# Designing a minibinder for bacterial hemerythrin

The target is a bacterial hemerythrin, from a family of iron proteins that bind oxygen. Its site is a mostly helical surface mixing nonpolar and charged side chains, and the binder is a helical miniprotein of 70 residues.

Target sequence: MAIIWTEDLSTGVSQIDEQHKELFKRVNDLIAACSKGKGREEIVKVMDFLGEYVVMHFGAEEKYMQDNDFPGYRAHKEQHDGFVTEFNEVKRKMEQNGPTVDLVVKINHFLIDWLINHIKKTDKVLGAFLKNKI

Starting binder: SLSPAEIKLEDTLADIEVSEVWLEVLFMELENTEDPEDKKIVKKFIKKAKKELKKLEKEKKKLEKEVKSQ

Predicted structure:
Amino acid sequence: MAIIWTEDLSTGVSQIDEQHKELFKRVNDLIAACSKGKGREEIVKVMDFLGEYVVMHFGAEEKYMQDNDFPGYRAHKEQHDGFVTEFNEVKRKMEQNGPTVDLVVKINHFLIDWLINHIKKTDKVLGAFLKNKI
Amino acid sequence: SLSPAEIKLEDTLADIEVSEVWLEVLFMELENTEDPEDKKIVKKFIKKAKKELKKLEKEKKKLEKEVKSQ
């Protein structure tokens, strides 16, 4: 509904692409929960579910990078770490303040902006590198 | 390899895609928002997002000309 994985987002690495599809699903679940006016507790549970998957997904990408001596590892990991820091901060605000419209809009924008840009600008570079190695 | 202008064009196209998806989410939020004051907040975000998309479309046209002239 809100964000849709399309073939132009393919990294060329099947495991990474499947994980991106699941990540899109979990972001869409959060967007839907916010739009339906779910309460603070429900939204935080959806954020936890998303955050757990993000950490796993970043770990999988970082393992690919380390196992294959990807020269962009540090820069890519810095983007991952920055996302986790910001995501935890917005989750804390949701826990403290509840789902105001301003907060919901800012959280959704952050997720959409980061995810699409990271895949297009960073994960596809990793994917192209890995296809030459695997 | 891509020239600097081609890299900037790809970045701008990604930003346009983000802005378009973001507008769709904002319209959904507006549709599902009943409180008049909350509607005003969402409408402000929509106005800002439309302005940003228009700026990005202008930047895209500029970069397309630069790439074509290479």

All structures and binding effects here are computed, and none has been measured. Each design mutates the parent, meaning the best binder so far, and is compared with it. The starting binder is the first parent.

## Design 1: p.Val18Phe

Val18, in the binder's first helix, rests against the target's Asp113 and Ile116. What would you expect from p.Val18Phe?

Expect far weaker binding. The binder can no longer be placed reliably on the target, perhaps because the ring is too bulky for valine's space.

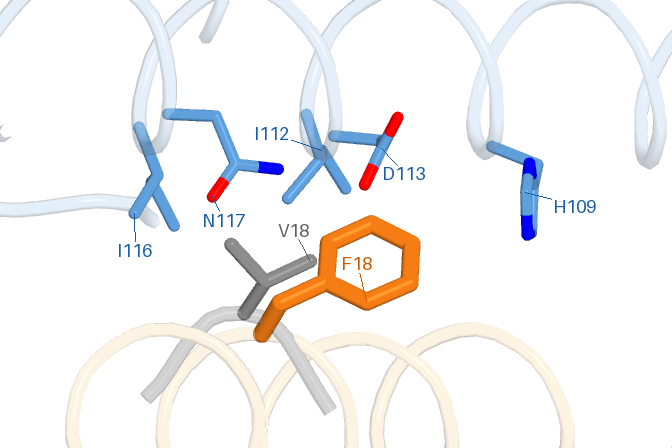
The p.Val18Phe mutation near target Ile112, Asp113 and Ile116, with the old side chain gray, the new one orange and target residues blue. The close-ups each come from a single predicted structure, whose polar contacts are dashed; only those that persist from model to model count as bonds in the text.

## Design 2: p.Val21Met

Binder Val21, about a turn along, touches the target's Ile3, Ile112 and Ile116. Keep or toss p.Val21Met?

Either: predicted binding hardly moves, so the parent stays. Methionine retains Ile3 and Ile116 but loses Ile112, suggesting some freedom in how this greasy patch is covered.

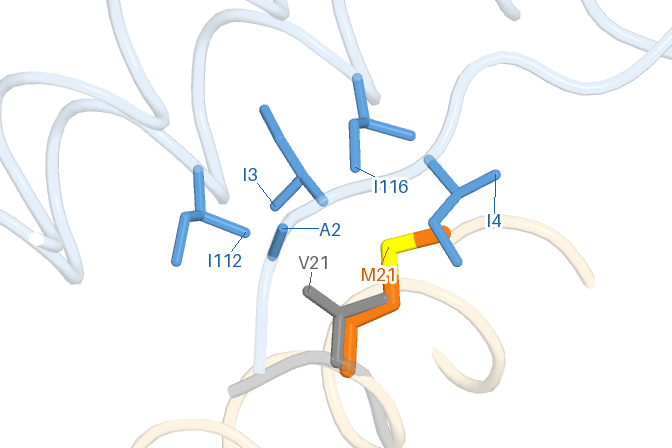
The p.Val21Met mutation beside target Ile3, Ile112 and Ile116.

## Design 3: p.Val18His + p.Asn32Leu

Binder Val18 meets target Asp113 and Ile116, while binder Asn32 hydrogen-bonds to target Ser35. With histidine and leucine in their places, would binding strengthen?

No, it is predicted to weaken sharply, and no dependable binding arrangement emerges. Histidine brings a polar ring and leucine cannot make the side-chain hydrogen bond, but their effects cannot be separated.

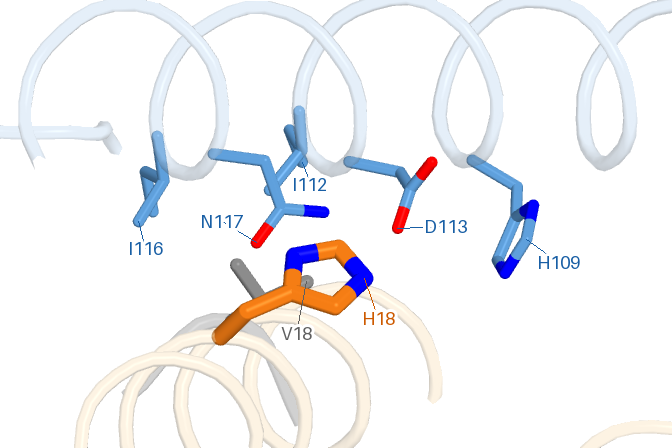
The p.Val18His mutation near target Ile112, Asp113 and Ile116.

## Design 4: p.Asp38Pro

Asp38, early in the binder's second helix, lies against target Val101. What should proline do here?

Expect weaker binding. Proline still touches Val101, but binder Val21 loses target Ile3. The rigid backbone may shift how the helices sit.

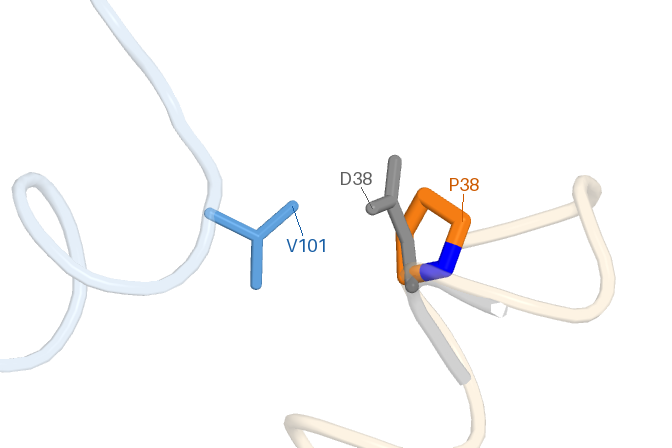
The p.Asp38Pro mutation beside target Val101.

## Design 5: p.Ala14Gly + p.Phe45Glu

Ala14 in the first helix touches target Lys120, and Phe45 in the second covers target Val105 and Lys106. Keep or toss this pair?

Either, as computed binding is similar; the parent stays. Gly14 only grazes Lys120, and Glu45 holds Val105 alone. Binder Met28 gains target Ser35, while binder Val21 loses target Ile116. Neither original side chain seems essential.

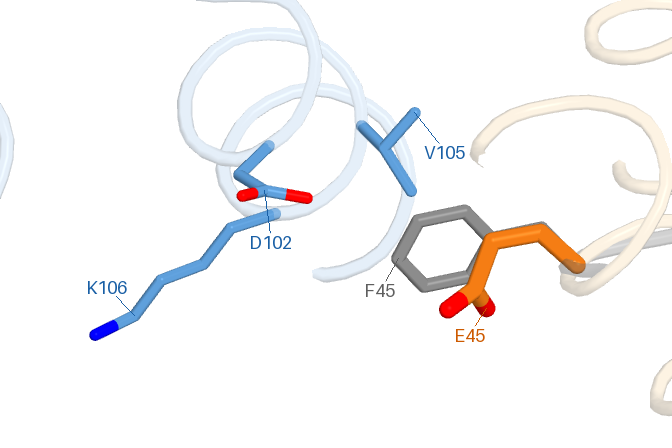
The p.Phe45Glu mutation near target Asp102, Val105 and Lys106.

## Design 6: p.Val21Ile

Binder Val21 sits among target Ile3, Ile112 and Ile116. Would the slightly larger isoleucine strengthen binding?

No, predicted binding stays about the same. Ile21 merely brushes those residues and target Ala2, so the extra carbon apparently buys no closer fit.

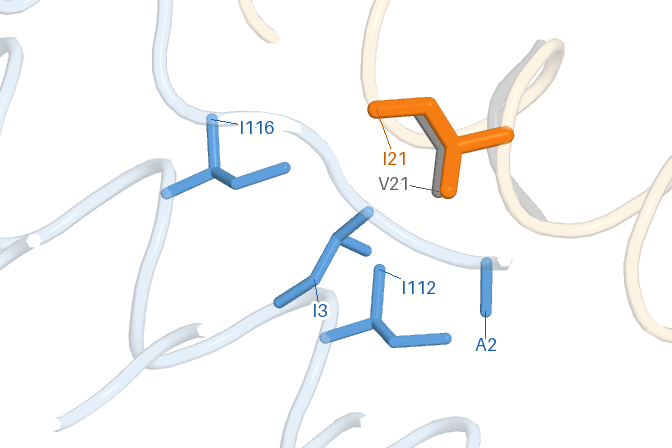
The p.Val21Ile mutation near target Ala2, Ile3, Ile112 and Ile116.

## Design 7: p.Phe45Met

The ring of binder Phe45 contacts target Val105 and Lys106. What would you expect from flexible methionine?

Expect roughly unchanged binding. Met45 keeps only Val105. Elsewhere, binder Asp11 replaces Asp15 in the salt bridge to target Lys121, and other contacts come and go. An aromatic ring appears optional here.

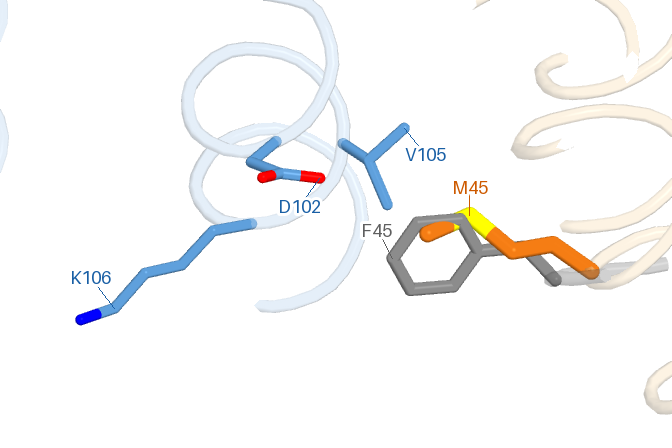
The p.Phe45Met mutation near target Val105 and Lys106.

## Design 8: p.Ala14Asp

Binder Ala14 lies against the target's positively charged Lys120. Keep or toss p.Ala14Asp?

Either: modelled binding is much the same, and the parent stays. Asp14 forms a salt bridge with Lys120, while binder Val21 loses target Ile112. The charge pair may add little because water competes for both partners.

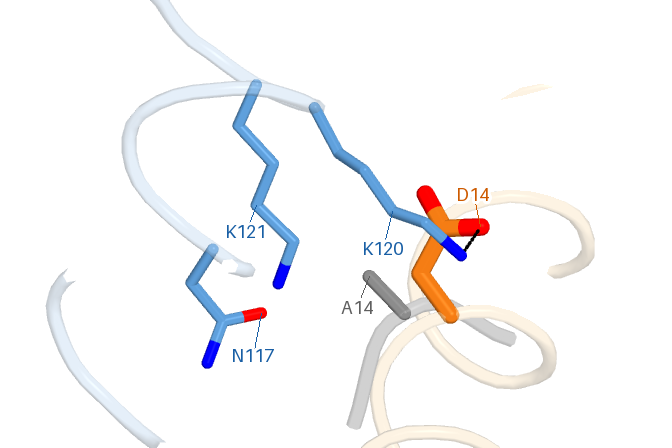
The p.Ala14Asp mutation beside target Lys120 and Lys121.

## Design 9: p.Val18Asn

Binder Val18 contacts target Asp113 and Ile116. Would asparagine, similar in size but polar, make binding stronger?

No, it is predicted to become far weaker, with no trustworthy placement of the binder. Bulk alone cannot explain this. Together with the phenylalanine and histidine designs, it suggests that position 18 needs to be both small and nonpolar.

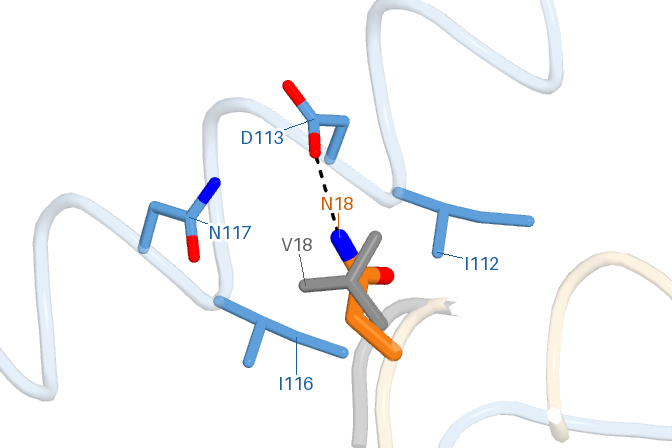
The p.Val18Asn mutation near target Ile112, Asp113 and Ile116.

## Design 10: p.Glu17Tyr

Binder Glu17 forms a salt bridge with target Lys120 but also sits near the like-charged target Asp8. What would you expect from tyrosine?

Expect little change in binding. Tyr17 leans on target Ile116 and Lys120. New packing and relief from repulsion may offset the lost salt bridge.

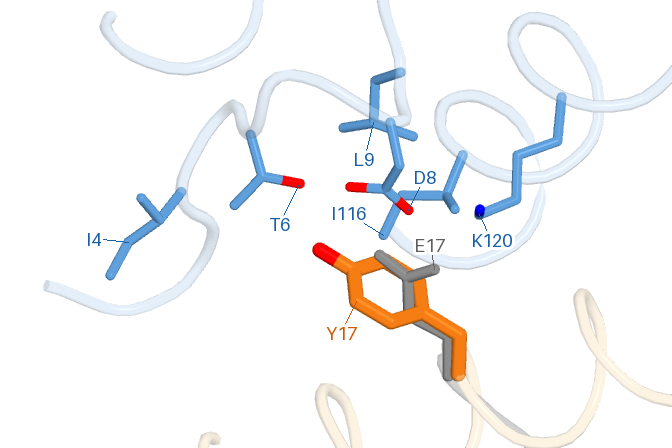
The p.Glu17Tyr mutation near target Asp8, Ile116 and Lys120.

## Design 11: p.Glu29Ile + p.Phe45Tyr

Glu29, in the binder's first helix, skims target Cys34, Ser35 and Val104. Binder Phe45 covers target Val105 and Lys106. Keep or toss this pair?

Keep: predicted binding improves, and this becomes the parent. Ile29 settles against Ser35 and Val104, while Tyr45 retains Val105 and hydrogen-bonds to target Asp102. Binder Asn32 trades its hydrogen bond to Ser35 for packing, and binder Ala14 and Val21 lose target Lys120 and Ile116, respectively. Better nonpolar coverage, the new hydrogen bond or both could account for the gain.

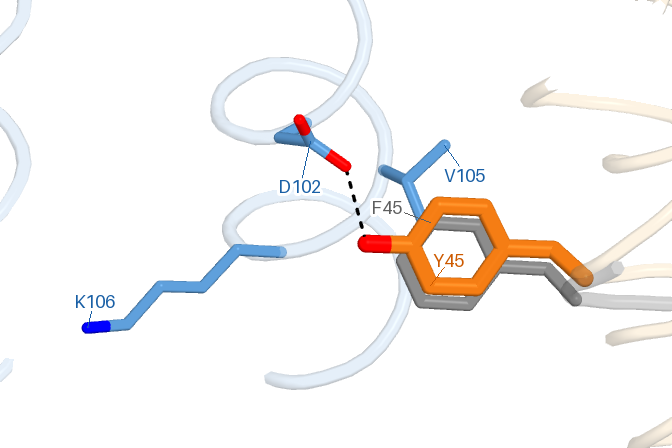
The p.Phe45Tyr mutation near target Asp102, Val105 and Lys106.

## Design 12: p.Asn32Gln + p.Val42Ile

Binder Asn32 rests on target Ser35, and Val42, in the second helix, just reaches target Val101. Would lengthening both strengthen binding?

No, computed binding stays about level. Gln32 keeps Ser35 and Ile42 meets Val101 more fully, but binder Leu26 loses target Val105, possibly cancelling any benefit.

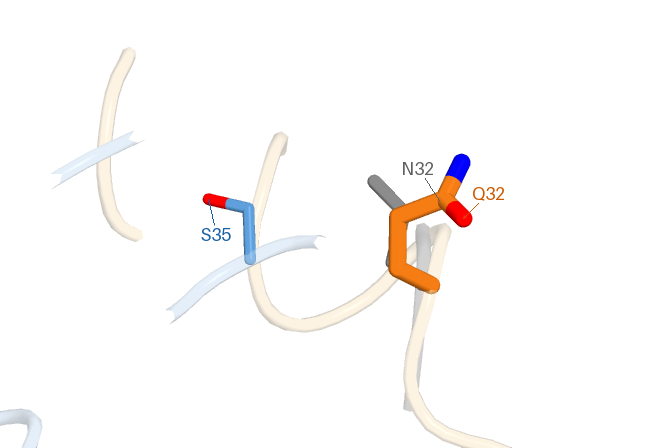
The p.Asn32Gln mutation beside target Ser35.

## Design 13: p.Trp22Asn + p.Ile41Tyr

Trp22, in the binder's first helix, spans target Val105, Asn108, His109 and Ile112. Ile41, in the second, touches target Val101. What would you expect from these mutations?

Expect weaker binding. Asn22 hydrogen-bonds to His109 and keeps Ile112 but gives up Val105 and Asn108. Tyr41 touches Val101 and target Asp102, while binder Tyr45 loses its hydrogen bond to Asp102. Polarity at 22 or crowding at 41 could be responsible.

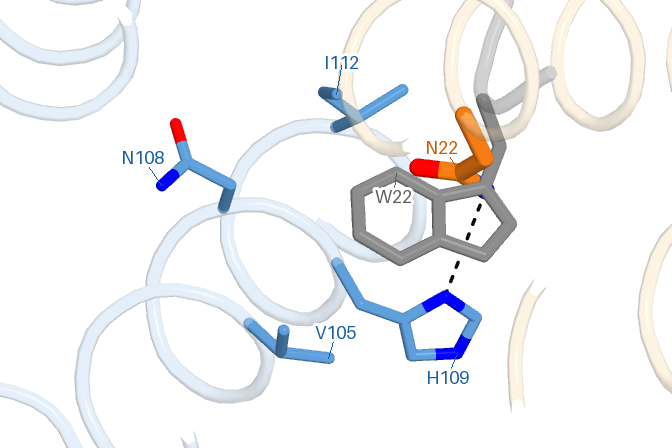
The p.Trp22Asn mutation near target Val105, Asn108, His109 and Ile112.

## Design 14: p.Asn32His

Binder Asn32 lies against target Ser35. Keep or toss p.Asn32His?

Either: no clear change in binding is predicted, so the parent stays. His32 hydrogen-bonds to the Ser35 backbone and touches Ser35 and target Lys36. Such contacts at the edge of the site may be worth little.

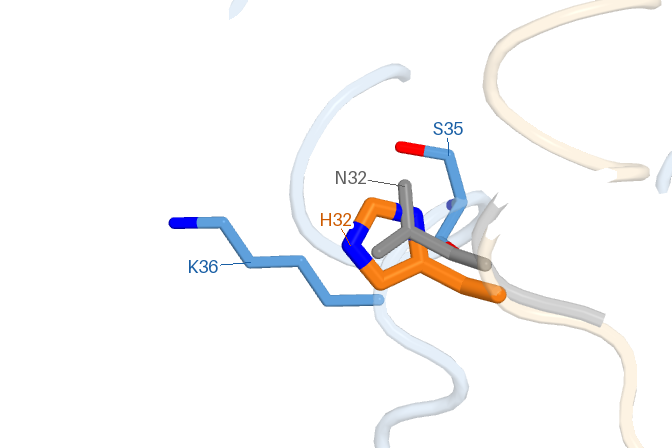
The p.Asn32His mutation beside target Ser35 and Lys36.

## Design 15: p.Tyr45Ala

Binder Tyr45 hydrogen-bonds to target Asp102 and covers target Val105. Would binding strengthen with alanine there?

No, it is predicted to stay about the same. Ala45 loses the hydrogen bond and scarcely reaches Val105. Binder Ile41 gains Asp102, while binder Ile29 loses target Ser35. Tyrosine thus seems dispensable, which points indirectly to Ile29 as the more useful mutation in design 11.

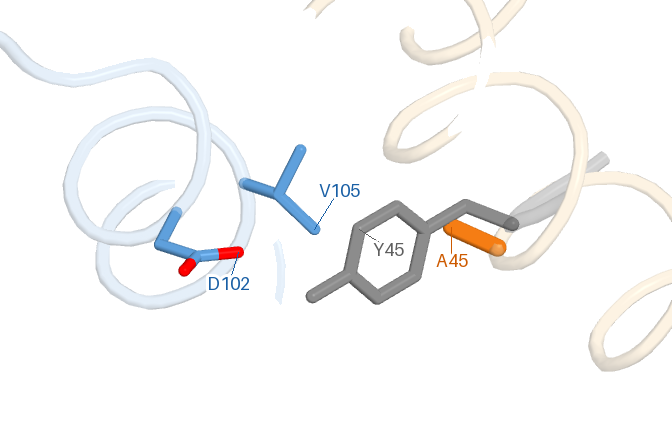
The p.Tyr45Ala mutation near target Asp102 and Val105.

## Design 16: p.Trp22Leu

Binder Trp22 stretches across target Val105, Asn108, His109 and Ile112. What would you expect from the smaller leucine?

Expect stronger binding; this becomes the parent. Leu22 touches only His109 and Ile112, but its neighbors adjust. Binder Val18 gains Ile112 as binder Val25 loses it, binder Glu17 reaches target Ile116 and no longer crowds target Asp8, and binder Asp11 forms a salt bridge with target Lys121. A compact side chain that remains nonpolar may let the helix seat better.

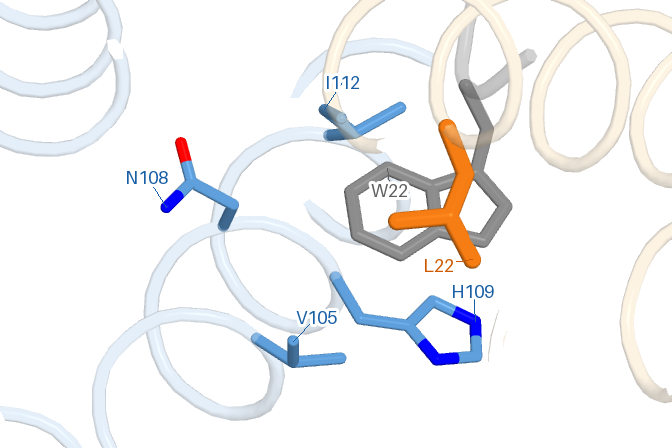
The p.Trp22Leu mutation near target Val105, Asn108, His109 and Ile112.

## Design 17: p.Val21Lys + p.Ile41Leu

Binder Val21 now contacts target Ile3 and Ile112, and binder Ile41 contacts target Val101. Keep or toss this pair?

Either, with predicted binding essentially level; the parent stays. Both replacements preserve those contacts, and binder Tyr45 gains Val101. Lysine's hydrocarbon stem may stand in for valine while its charge reaches water.

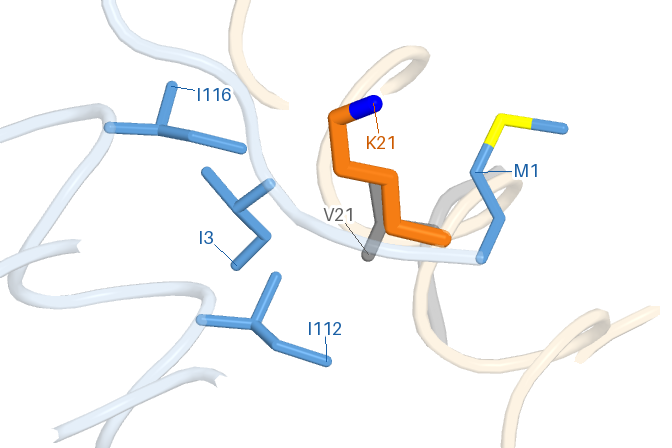
The p.Val21Lys mutation near target Ile3 and Ile112.

## Design 18: p.Pro36Lys

Pro36, at the start of the binder's second helix, has no lasting contact with the target. Would lysine strengthen binding?

No, modelled binding is about the same. Lys36 also stays clear of the target, which probably explains the lack of effect.

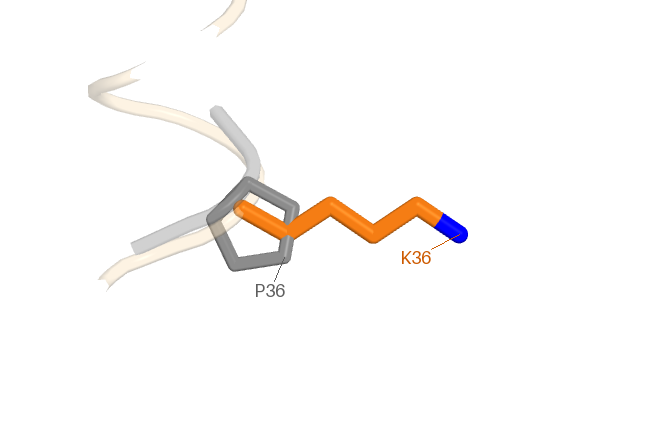
The p.Pro36Lys mutation, with no target residue close enough to draw.

## Design 19: p.Lys61Ala + p.Ser69Ala

Binder Lys61 and Ser69 lie late in the second helix, and neither consistently touches the target. What would you expect from alanine at both?

Expect roughly unchanged binding. Neither alanine engages the target, and any benefit from alanine's preference for helices does not show.

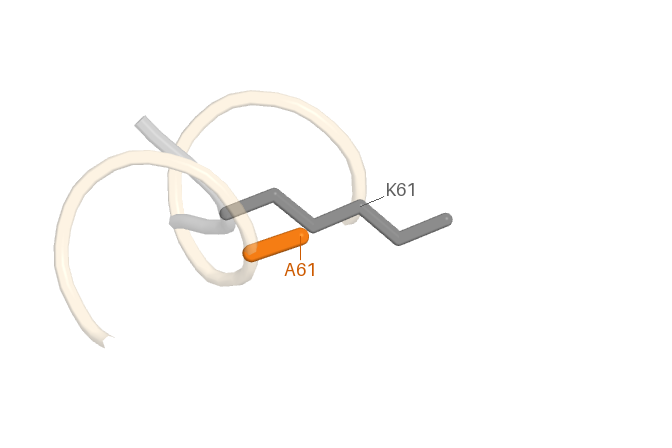
The p.Lys61Ala mutation, with no target residue close enough to draw.

## The best design and what the target wants

Design 16 is the best overall, carrying p.Trp22Leu + p.Glu29Ile + p.Phe45Tyr. It is predicted to bind far better than the starting binder, with a confidently modelled interface.

Final binder: SLSPAEIKLEDTLADIEVSEVLLEVLFMILENTEDPEDKKIVKKYIKKAKKELKKLEKEKKKLEKEVKSQ

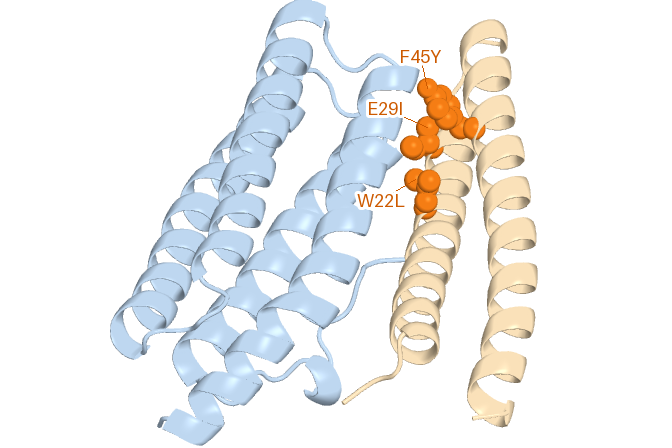
The whole final complex, with the target pale blue, the binder pale orange and side chains that differ from the start as orange spheres.

The predictions favor a stripe of modestly sized nonpolar residues along the binder's first helix. Val18 meets target Ile112, Asp113 and Ile116 and is the most sensitive position tried. Leucine suits position 22, against target His109 and Ile112, better than tryptophan. Ile29, against target Ser35 and Val104, probably helps, though it is never tested alone. Binder Val25 and Leu26, also never mutated, extend the stripe across target Ile31, Asn108 and Val105.

The second helix covers target Val101 with Asp38, Ile41 and Val42, while binder Asp11 and Glu17 pair with target Lys121 and Lys120. Binder positions 14, 17, 21, 32 and 45 each accept some substitution, and adding a salt bridge at 14 or a hydrogen bond at 32 brings no clear predicted gain. Neither do the mutations away from the interface.

The predictions argue against bulky or polar residues at 18, proline at 38, and asparagine at 22 combined with tyrosine at 41. They favor a close nonpolar fit over simply making more contacts.